Editing an antibody against a Chitinophaga DUF6881 protein

The target, a DUF6881 domain-containing protein from Chitinophaga: MRYLKVIWMHNFDDEPQFIYSEIGDDAYELRKVEIYKDRSFGVASQEFEFGGTALADQQIPDVDAIAGDAEFLPKEITRDEFEDVWSGCINYLAKKR

The starting antibody Fv: VH: EVQLVQSGAEVKKPGESLKISCKGSGYTFTSYSTHWVRQAPGQRLEWMGSIYTKNGITAYNQKFKDRFVFSLDTSVSTAYLQISSLKAEDTAVYYCARENVDYLDYWGQGTTVTVSS VL: DIQMTQSPSSVSASVGDRVTITCSASQGLVVFVNWYQQKPGKAPKLLIYHFKRLQSGVPSRFSGSGSGTDFTLTISSLQPEDFATYYCQYGLDMPLTFGGGTKLEIK

Predicted structure:
């Protein structure tokens, strides 16, 4: 299991700026959070999608490969750090419903 | 043991320049962004910006985009803050800090800068 | 930009008191709020991250909570070493913003 935070450097309002990913041992994404400039967000897992966010259909490269593109600023994070962001989004959605 | 050690206090005159260093140890320097935070006497903490130590990409608070330059020397695990054309209002303590995920978990001891005629 | 509004600006309290400091964000998610302690002449020190998680080495008398855009830092039984200024901070990198600080003084 790997966990990533990626900052995507761009000026578009309709693309995410922060991407958090849970990545399985086969390098496929299991959960994803996307956060936009206006602080709106999307989430995805195998069972659930919200906010236009979907799991990647390609294997996720390692952190050094992602960093090879200057638009992306990746960082490895812990499971607990990812889970806090995921739970924050899920709890927010539960309160709004 | 994670540490950030900054260069010593500076006393300068208006119009001069200075360069503050921030050396990280006890961690892989290129795995954590370095942030710069200013605190004028008696004032709140003010974020100046950051530098991504893996590739040197900077993000500046717009207020500090003019005379303030962040740089790196990754061979010695050191970040730098350069201030040019110093003004009296640059009198402050300047901190470097390491970002972990979305919080600043370790801070340098601060570098006191005094700009007076 | 997210604005962080802290209150009160100062608090006088006695050793053993329960102290609560509040912070409001103009928007955002509670998970991104952090708290720092700064003693006079010293660098800030991370106390709480992700609104409720204690940083390693922080005493359990410190706790954080939040709902919506309102966040609190609580010291359950004030100790002499807790006299400091406390800052909340929104942690997403666009730009990072700090609250105005709350100075905690001994009566």
């Amino acid at each position: 299991m790997r966990y990533l935070k990626v900052i995507w450097m761009h000026n578009f309002d309709d693309e995410p700026q922060f991407i958090y990913s849970e990545i399985g041992d086969d390098a496929y994404e299991l959960r994803k959070v996307e956060i936009y400039k206006d602080r709106s967000f999307g989430v995805a897992s195998q069972e659930f999608e919200f906010g236009g966010t979907a799991l990647a259909d390609q294997q996720i490269p390692d952190v050094d490969a992602i960093a090879g593109d200057a638009e992306f600023l990746p960082k490895e994070i812990t499971r607990d750090e990812f889970e806090d962001v995921w739970s924050g989004c899920i709890n927010y959605l539960a309160k709004k419903r | 043991e994670v540490q950030l050690v900054q260069s010593g206090a500076e006393v300068k005159k208006p119009g001069e320049s200075l360069k503050i260093s921030c050396k990280g140890s006890g961690y892989t320097f290129t795995s954590y962004s370095t942030h710069w935070v200013r605190q004028a006497p008696g004032q709140r903490l003010e974020w100046m910006g950051s530098i991504y130590t893996k590739n040197g990409i900077t993000a500046y608070n717009q207020k500090f985009k003019d005379r303030f330059v962040f740089s790196l020397d990754t061979s010695v695990s050191t970040a730098y803050l350069q201030i040019s054309s110093l003004k009296a209002e640059d009198t402050a303590v300047y901190y470097c800090a390491r970002e972990n995920v979305d919080y600043l978990d370790y801070w340098g001891q601060g570098t006191t800068v005094t700009v007076s005629s | 930009d997210i604005q962080m509004t802290q209150s009160p600006s100062s608090v006088s309290a006695s050793v053993g008191d329960r102290v609560t400091i509040t912070c409001s964000a103009s928007q955002g998610l509670v998970v991104f709020v952090n708290w720092y302690q700064q003693k006079p002449g010293k660098a800030p020190k991370l106390l709480i991250y992700h609104f409720k998680r204690l940083q390693s080495g922080v005493p359990s008398r410190f706790s954080g909570s939040g709902s919506g855009t309102d966040f609190t830092l609580t010291i359950s039984s004030l100790q002499p070493e807790d006299f400091a200024t406390y800052y909340c901070q929104y942690g997403l990198d666009m730009p990072l913003t700090f609250g105005g600080g709350t100075k905690l003084e001994i009566k």

The site combines strand residues, including Lys5, Phe18, Tyr20, Phe41 and Lys75, with helical residues such as Asp64, Glu81, Asp84 and Tyr92. Antibody residues carry H: or L: for the heavy or light chain, numbered sequentially, and target residues have no prefix.

All structures and binding effects here are computed, not measured. Each design is built on and compared with the baseline, the best so far.

1. Q: How does recognition respond to leucine in place of H:Tyr32, lysine for H:Ile57, aspartate for H:Asn100 and serine for H:Asp102? The tyrosine rests on Lys75; the others graze Ala70, Lys75 and Lys5/Tyr20, respectively. A: Predicted recognition suffers greatly. No reliable pose emerges, so contacts cannot explain why.

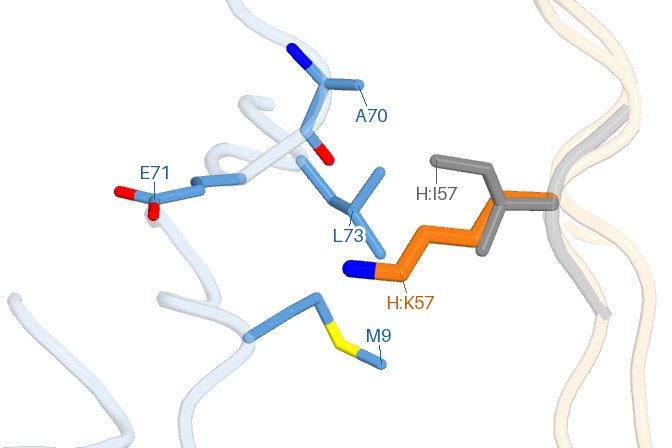
Lysine in place of H:Ile57, overlaid on the earlier pose near Met9, Ala70, Glu71 and Leu73, with the old side chain gray, the new orange and the target blue. The close-ups each come from a single predicted structure, whose polar contacts are dashed; a bond that most other predictions lack is treated as absent in the text.

2. Q: Should glutamine in place of both H:Asp102 and L:Tyr90 go into affinity maturation? The aspartate brushes Lys5 and Tyr20, the tyrosine Arg39. A: No; predicted binding falls sharply. The pose is uncertain, and either edit could be responsible.

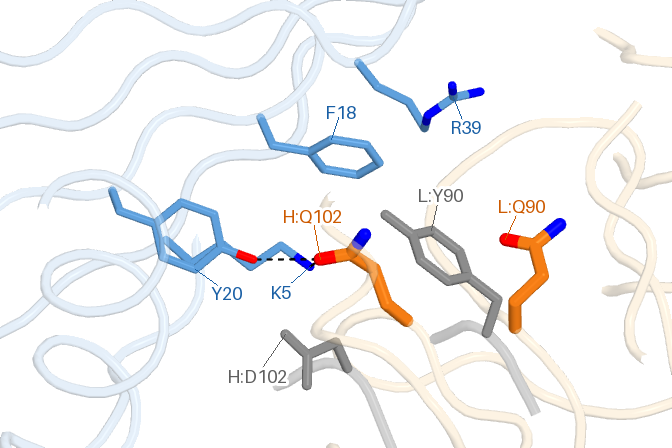
Glutamines in place of H:Asp102 and L:Tyr90, with Lys5, Phe18, Tyr20 and Arg39.

3. Q: Is phenylalanine in place of L:Leu29, with serine for L:Leu92, an improvement or a regression? The first leucine meets Phe41 and Tyr92, the second Phe18 and Ile35. A: A large predicted regression. Phenylalanine adds Gly88 and Cys89, but serine loses Ile35. Giving up that nonpolar cover may outweigh the gain.

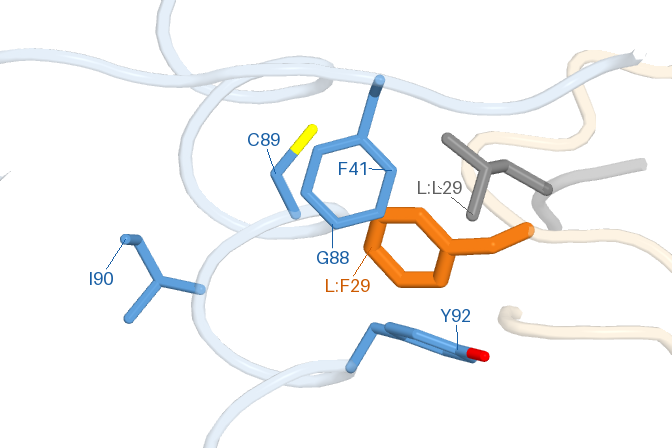
Phenylalanine in place of L:Leu29, with Phe41, Gly88, Cys89 and Tyr92.

4. Q: Is glutamate in place of H:Ser31, with glycine for H:Asn100, a downgrade? Both old residues skim Lys75. A: No, a predicted upgrade, and both edits join the baseline. H:Glu31 makes a backbone hydrogen bond with Lys75, and H:Tyr52 bonds to Pro74's backbone. Lys5 trades its bond with H:Val101 for a salt bridge with H:Glu99. Glycine's flexibility may let the loop settle better.

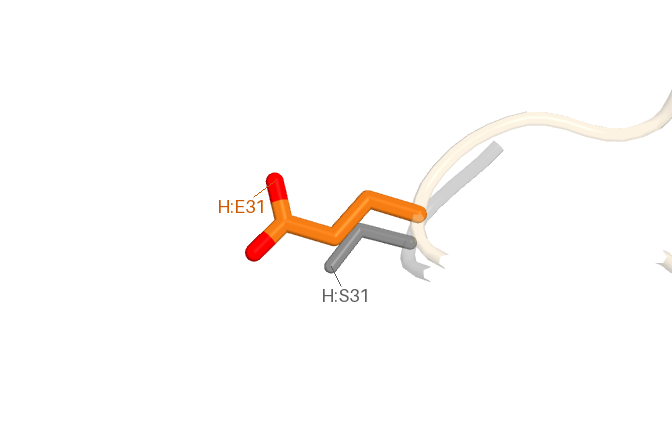
Glutamate in place of H:Ser31, with no target residue near enough to draw.

5. Q: What happens to recognition with serine in place of H:Glu31, aspartate for H:Tyr32, arginine for H:Lys54 and proline for L:Met94? The glutamate bonds to Lys75, which the tyrosine grazes; the lysine brushes Asp64 and Ala67; the methionine has no steady partner. A: Predicted recognition improves, and all these edits carry forward. H:Asp32 forms a salt bridge with Lys75, and H:Arg54 with Asp64, while H:Glu99 and H:Gly100 gain backbone bonds to Lys75. Charge pairing plausibly helps, though no edit is isolated.

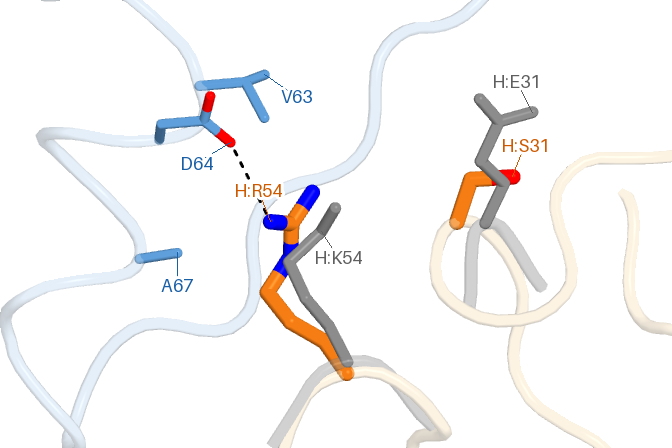
Arginine in place of H:Lys54 and serine for H:Glu31, with Val63, Asp64 and Ala67.

6. Q: Should we adopt serine in place of H:Asp32, which pairs with Lys75, and phenylalanine for L:Leu92, which lies against Phe18 and Ile35? A: No; modelled binding is much weaker. Serine offers Lys75 only a hydrogen bond, and H:Gly100 loses its own. Phenylalanine adds Tyr20, but its rigid ring may fit less comfortably than leucine.

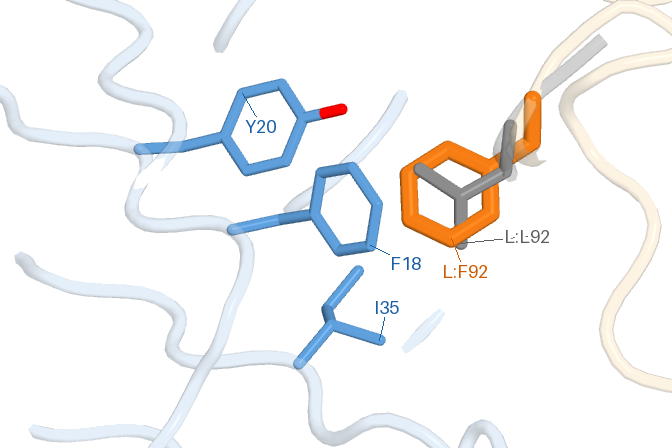
Phenylalanine in place of L:Leu92, with Phe18, Tyr20 and Ile35.

7. Q: Is leucine in place of H:Tyr52, again with phenylalanine for L:Leu92, an improvement or a regression? The tyrosine touches Leu73 and bonds to Pro74's backbone; L:Leu92 covers Phe18 and Ile35. A: A steep predicted regression. The Pro74 bond disappears, as does H:Arg54's bridge to Asp64. Phenylalanine again reaches Tyr20, and its recurrence makes it a suspect too.

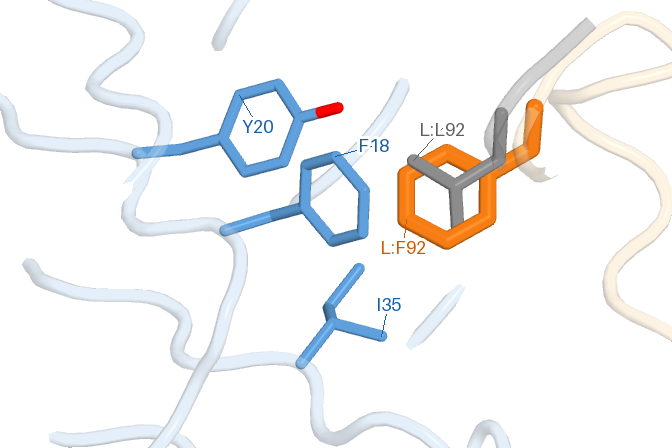
Phenylalanine in place of L:Leu92, beside Phe18, Tyr20 and Ile35.

8. Q: Is it a downgrade to put threonine in place of H:Tyr52, leucine for H:Ile57, proline for H:Asp102 and methionine for L:Phe32? In order, the originals engage Leu73/Pro74, Met9, Lys5/Tyr20 and Ile35/Val85. A: Yes, a severe predicted downgrade, without a dependable pose. One possible cause is that proline cannot reproduce aspartate's salt bridge and hydrogen bond.

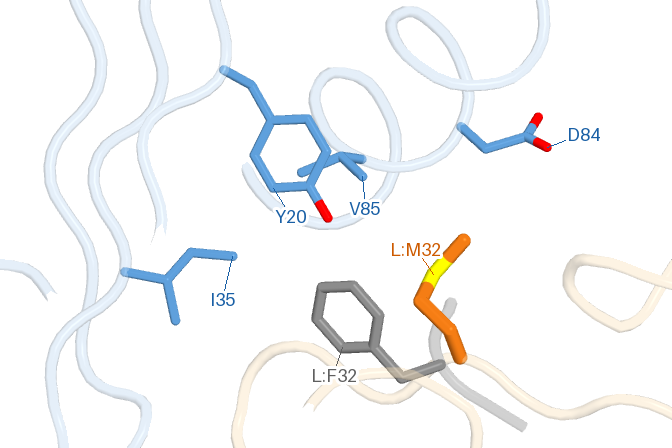
Methionine in place of L:Phe32, with Tyr20, Ile35, Asp84 and Val85.

9. Q: How is recognition affected by tyrosine in place of both H:Asp32 and H:Arg54, valine for H:Ile57 and phenylalanine for H:Leu104? The charged residues pair with Lys75 and Asp64, isoleucine touches Met9, and leucine has no stable contact. A: Predicted recognition looks essentially the same, so the baseline stays. H:Tyr32 leans on Lys75, H:Tyr54 hydrogen-bonds to Asp64, and valine adds Leu73. These contacts may offset the lost salt bridges.

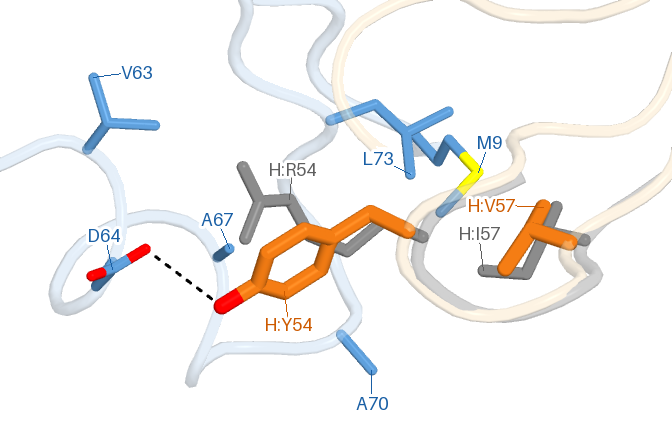
Tyrosine in place of H:Arg54 and valine for H:Ile57, with Met9, Asp64, Ala67 and Leu73.

10. Q: Should glycine in place of H:Asp32 and serine for L:Tyr49 enter maturation? The aspartate bridges to Lys75; the tyrosine skims Asp84. A: Optional; predicted binding hardly moves, and the baseline stays. Glycine just grazes Lys75 and serine has no steady partner, while L:Val30 takes over Phe41 from L:Leu29. The Lys75 bridge appears dispensable here.

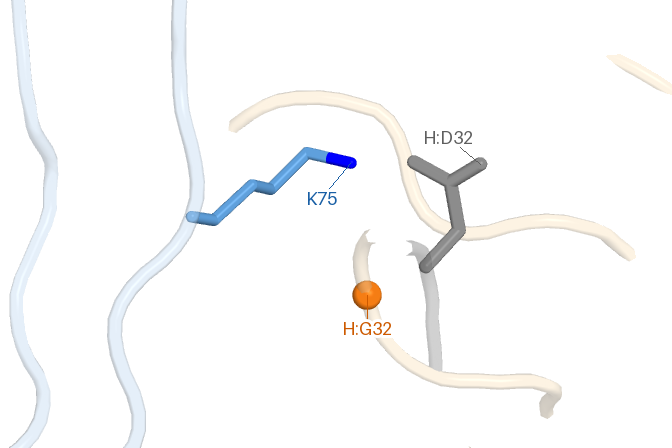
Glycine in place of H:Asp32, with Lys75.

11. Q: Is tryptophan in place of both H:Asp32 and H:Asp102, with arginine for H:Tyr103 and tyrosine for L:His50, an improvement or a regression? The originals bond to Lys75, Lys5/Tyr20, Glu81 and Asp84, respectively. A: A major predicted regression. Bulkier side chains may crowd these polar partners, but there is no trustworthy pose to check.

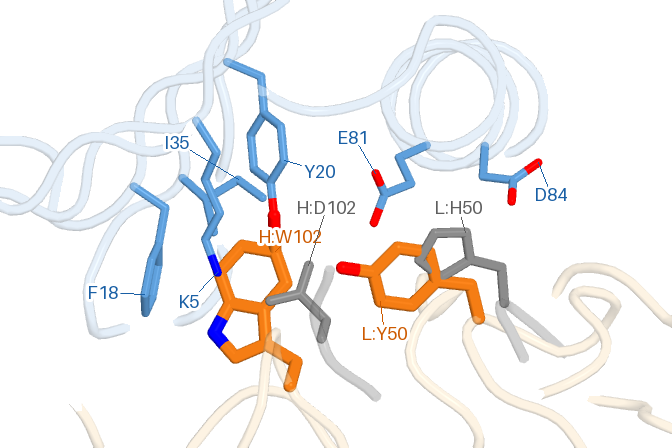
Tryptophan in place of H:Asp102 and tyrosine for L:His50, with Lys5, Tyr20, Glu81 and Asp84.

12. Q: Is phenylalanine in place of H:Leu104, with leucine for L:Val30, methionine for L:Pro94 and tyrosine for L:Leu96, a downgrade? None of the originals touches the target consistently. A: No, a predicted upgrade, and this becomes the baseline. L:Leu30 reaches Phe41 and Tyr92, methionine brushes Lys37, and L:Phe32 gains Tyr20. Leucine's extra length probably helps cover the aromatic patch; the new rings, lacking steady target contacts, could act indirectly.

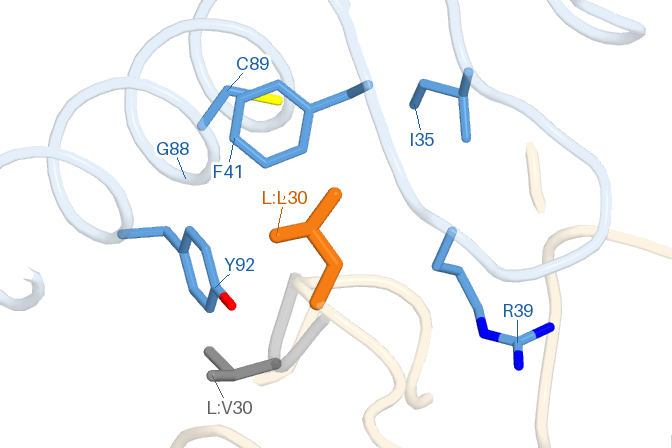
Leucine in place of L:Val30, with Phe41, Gly88, Cys89 and Tyr92.

13. Q: How does recognition fare with serine in place of H:Asp32, asparagine for H:Gly100, isoleucine for H:Val101 and valine for L:Leu30? These heavy-chain residues all meet Lys75, glycine only faintly, and H:Val101 also touches Ile77 and Glu81. The leucine covers Phe41 and Tyr92. A: Predicted recognition suffers badly, and the pose is unresolved. Undoing parts of earlier gains may be the cause.

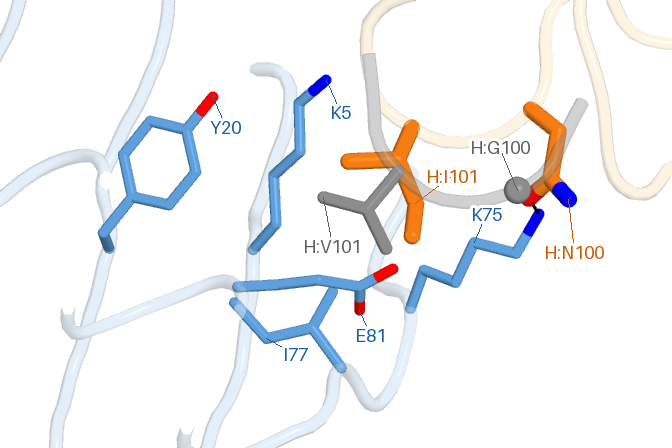
Isoleucine in place of H:Val101 and asparagine for H:Gly100, with Lys5, Lys75, Ile77 and Glu81.

14. Q: Should we keep phenylalanine in place of H:Tyr52, which rests on Leu73, and asparagine for L:Leu29, which grazes Arg39? A: No; computed binding drops heavily. Phenylalanine retains Leu73 and adds Ile7, and asparagine hydrogen-bonds to Tyr92. Elsewhere, H:Ile57 loses Met9 and L:Gln27 its bond to Arg39. These mixed changes do not readily explain the drop.

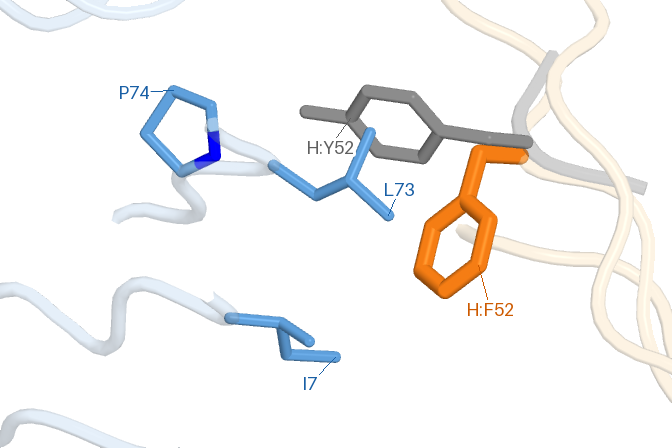
Phenylalanine in place of H:Tyr52, with Ile7, Leu73 and Pro74.

15. Q: Is serine in place of H:Asp32, with asparagine for H:Gly100, an improvement or a regression? The aspartate pairs with Lys75, which the glycine brushes. A: A predicted regression. Both replacements make only glancing contact, and H:Asp102 loses its bonds to Lys5 and Tyr20. Since H:Asp32 was replaceable in designs 9 and 10, asparagine reshaping the loop is a plausible cause.

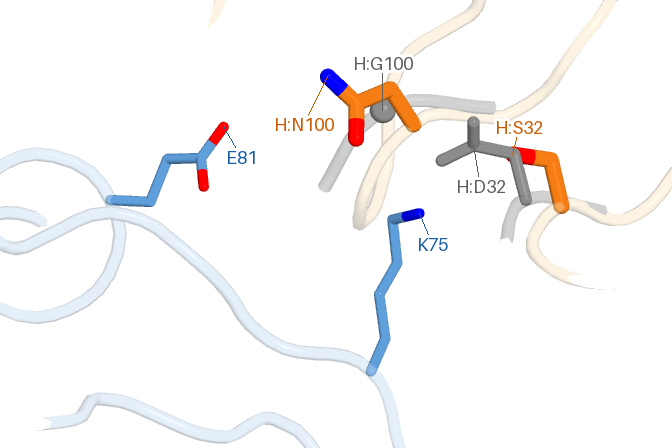
Serine in place of H:Asp32 and asparagine for H:Gly100, with Lys75 and Glu81.

16. Q: Is it a downgrade to use histidine in place of H:Tyr103, asparagine for L:His50, aspartate for L:Tyr90 and tyrosine for L:Leu92? The originals engage Glu81, Glu81/Asp84, Arg39 and Phe18, respectively. A: Yes, a large predicted downgrade. The new aspartate and tyrosine bond to Arg39, but neither histidine nor asparagine holds Glu81. Gains at Arg39 apparently cannot repay losses along the helix.

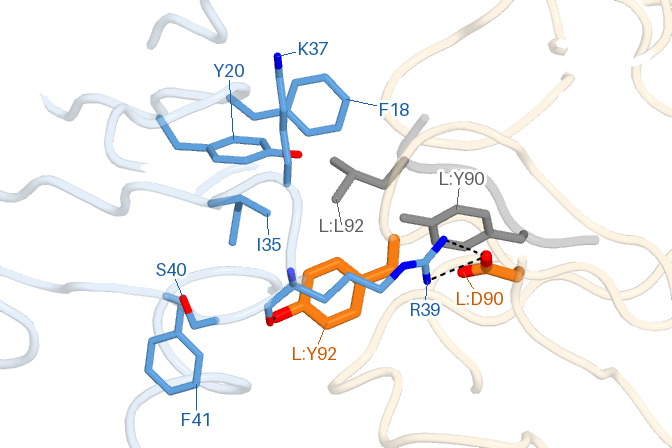
Tyrosine in place of L:Leu92 and aspartate for L:Tyr90, with Phe18, Ile35 and Arg39.

17. Q: What do valine in place of H:Ile57 and alanine for H:Asp102 do to recognition? The isoleucine touches Met9; the aspartate bonds to Lys5 and Tyr20. A: Predicted recognition suffers greatly. Valine shifts to Leu73, and alanine scarcely reaches Lys5. Design 9 tolerates this valine, so the missing carboxylate is the likelier cause.

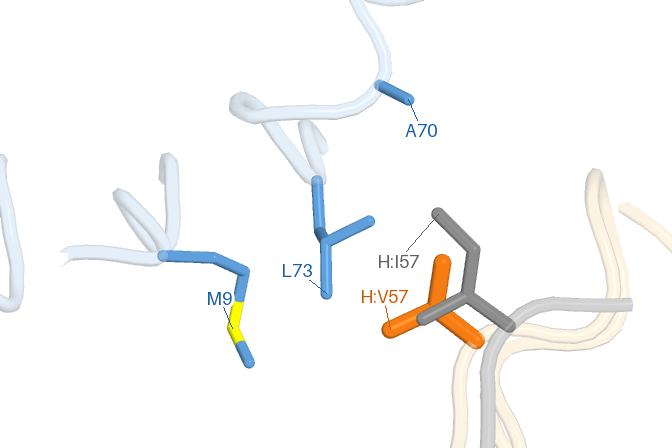
Valine in place of H:Ile57, with Met9, Ala70 and Leu73.

The best overall is design 12, with a confidently modelled interface and far better predicted binding than the start: VH: EVQLVQSGAEVKKPGESLKISCKGSGYTFTSDSTHWVRQAPGQRLEWMGSIYTRNGITAYNQKFKDRFVFSLDTSVSTAYLQISSLKAEDTAVYYCAREGVDYFDYWGQGTTVTVSS VL: DIQMTQSPSSVSASVGDRVTITCSASQGLLVFVNWYQQKPGKAPKLLIYHFKRLQSGVPSRFSGSGSGTDFTLTISSLQPEDFATYYCQYGLDMPYTFGGGTKLEIK

Its retained edits are H:Asp32, H:Arg54, H:Gly100, H:Phe104, L:Leu30 and L:Tyr96.

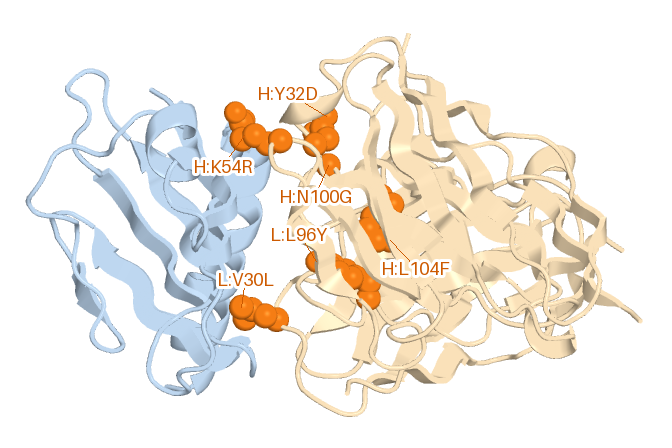
The final complex, with the target pale blue, the antibody pale orange and side chains that differ from the start as orange spheres.

What does this target want? Edits always come in groups here, so individual preferences are inferences. On the heavy chain, the predictions favor aspartate at H:102 facing Lys5 and Tyr20, with flexible glycine at H:100. They also favor tyrosines at H:52 against Leu73 and H:103 against Glu81. H:Asp32 and H:Arg54 complement the charges of Lys75 and Asp64, although a design with tyrosine at both performs on par.

On the light chain, the predictions favor nonpolar cover: L:Leu30 on Phe41 and Tyr92, L:Phe32 on Tyr20, Ile35 and Val85, and L:Leu92 on Phe18. Around these, L:His50 and L:Arg53 bond to Asp84, and L:Tyr90 to Arg39.

They disfavor designs that replace H:Asp102, H:Tyr52 or H:Tyr103, restore asparagine at H:100, or put serine or an aromatic ring at L:92, even when the replacement makes new contacts.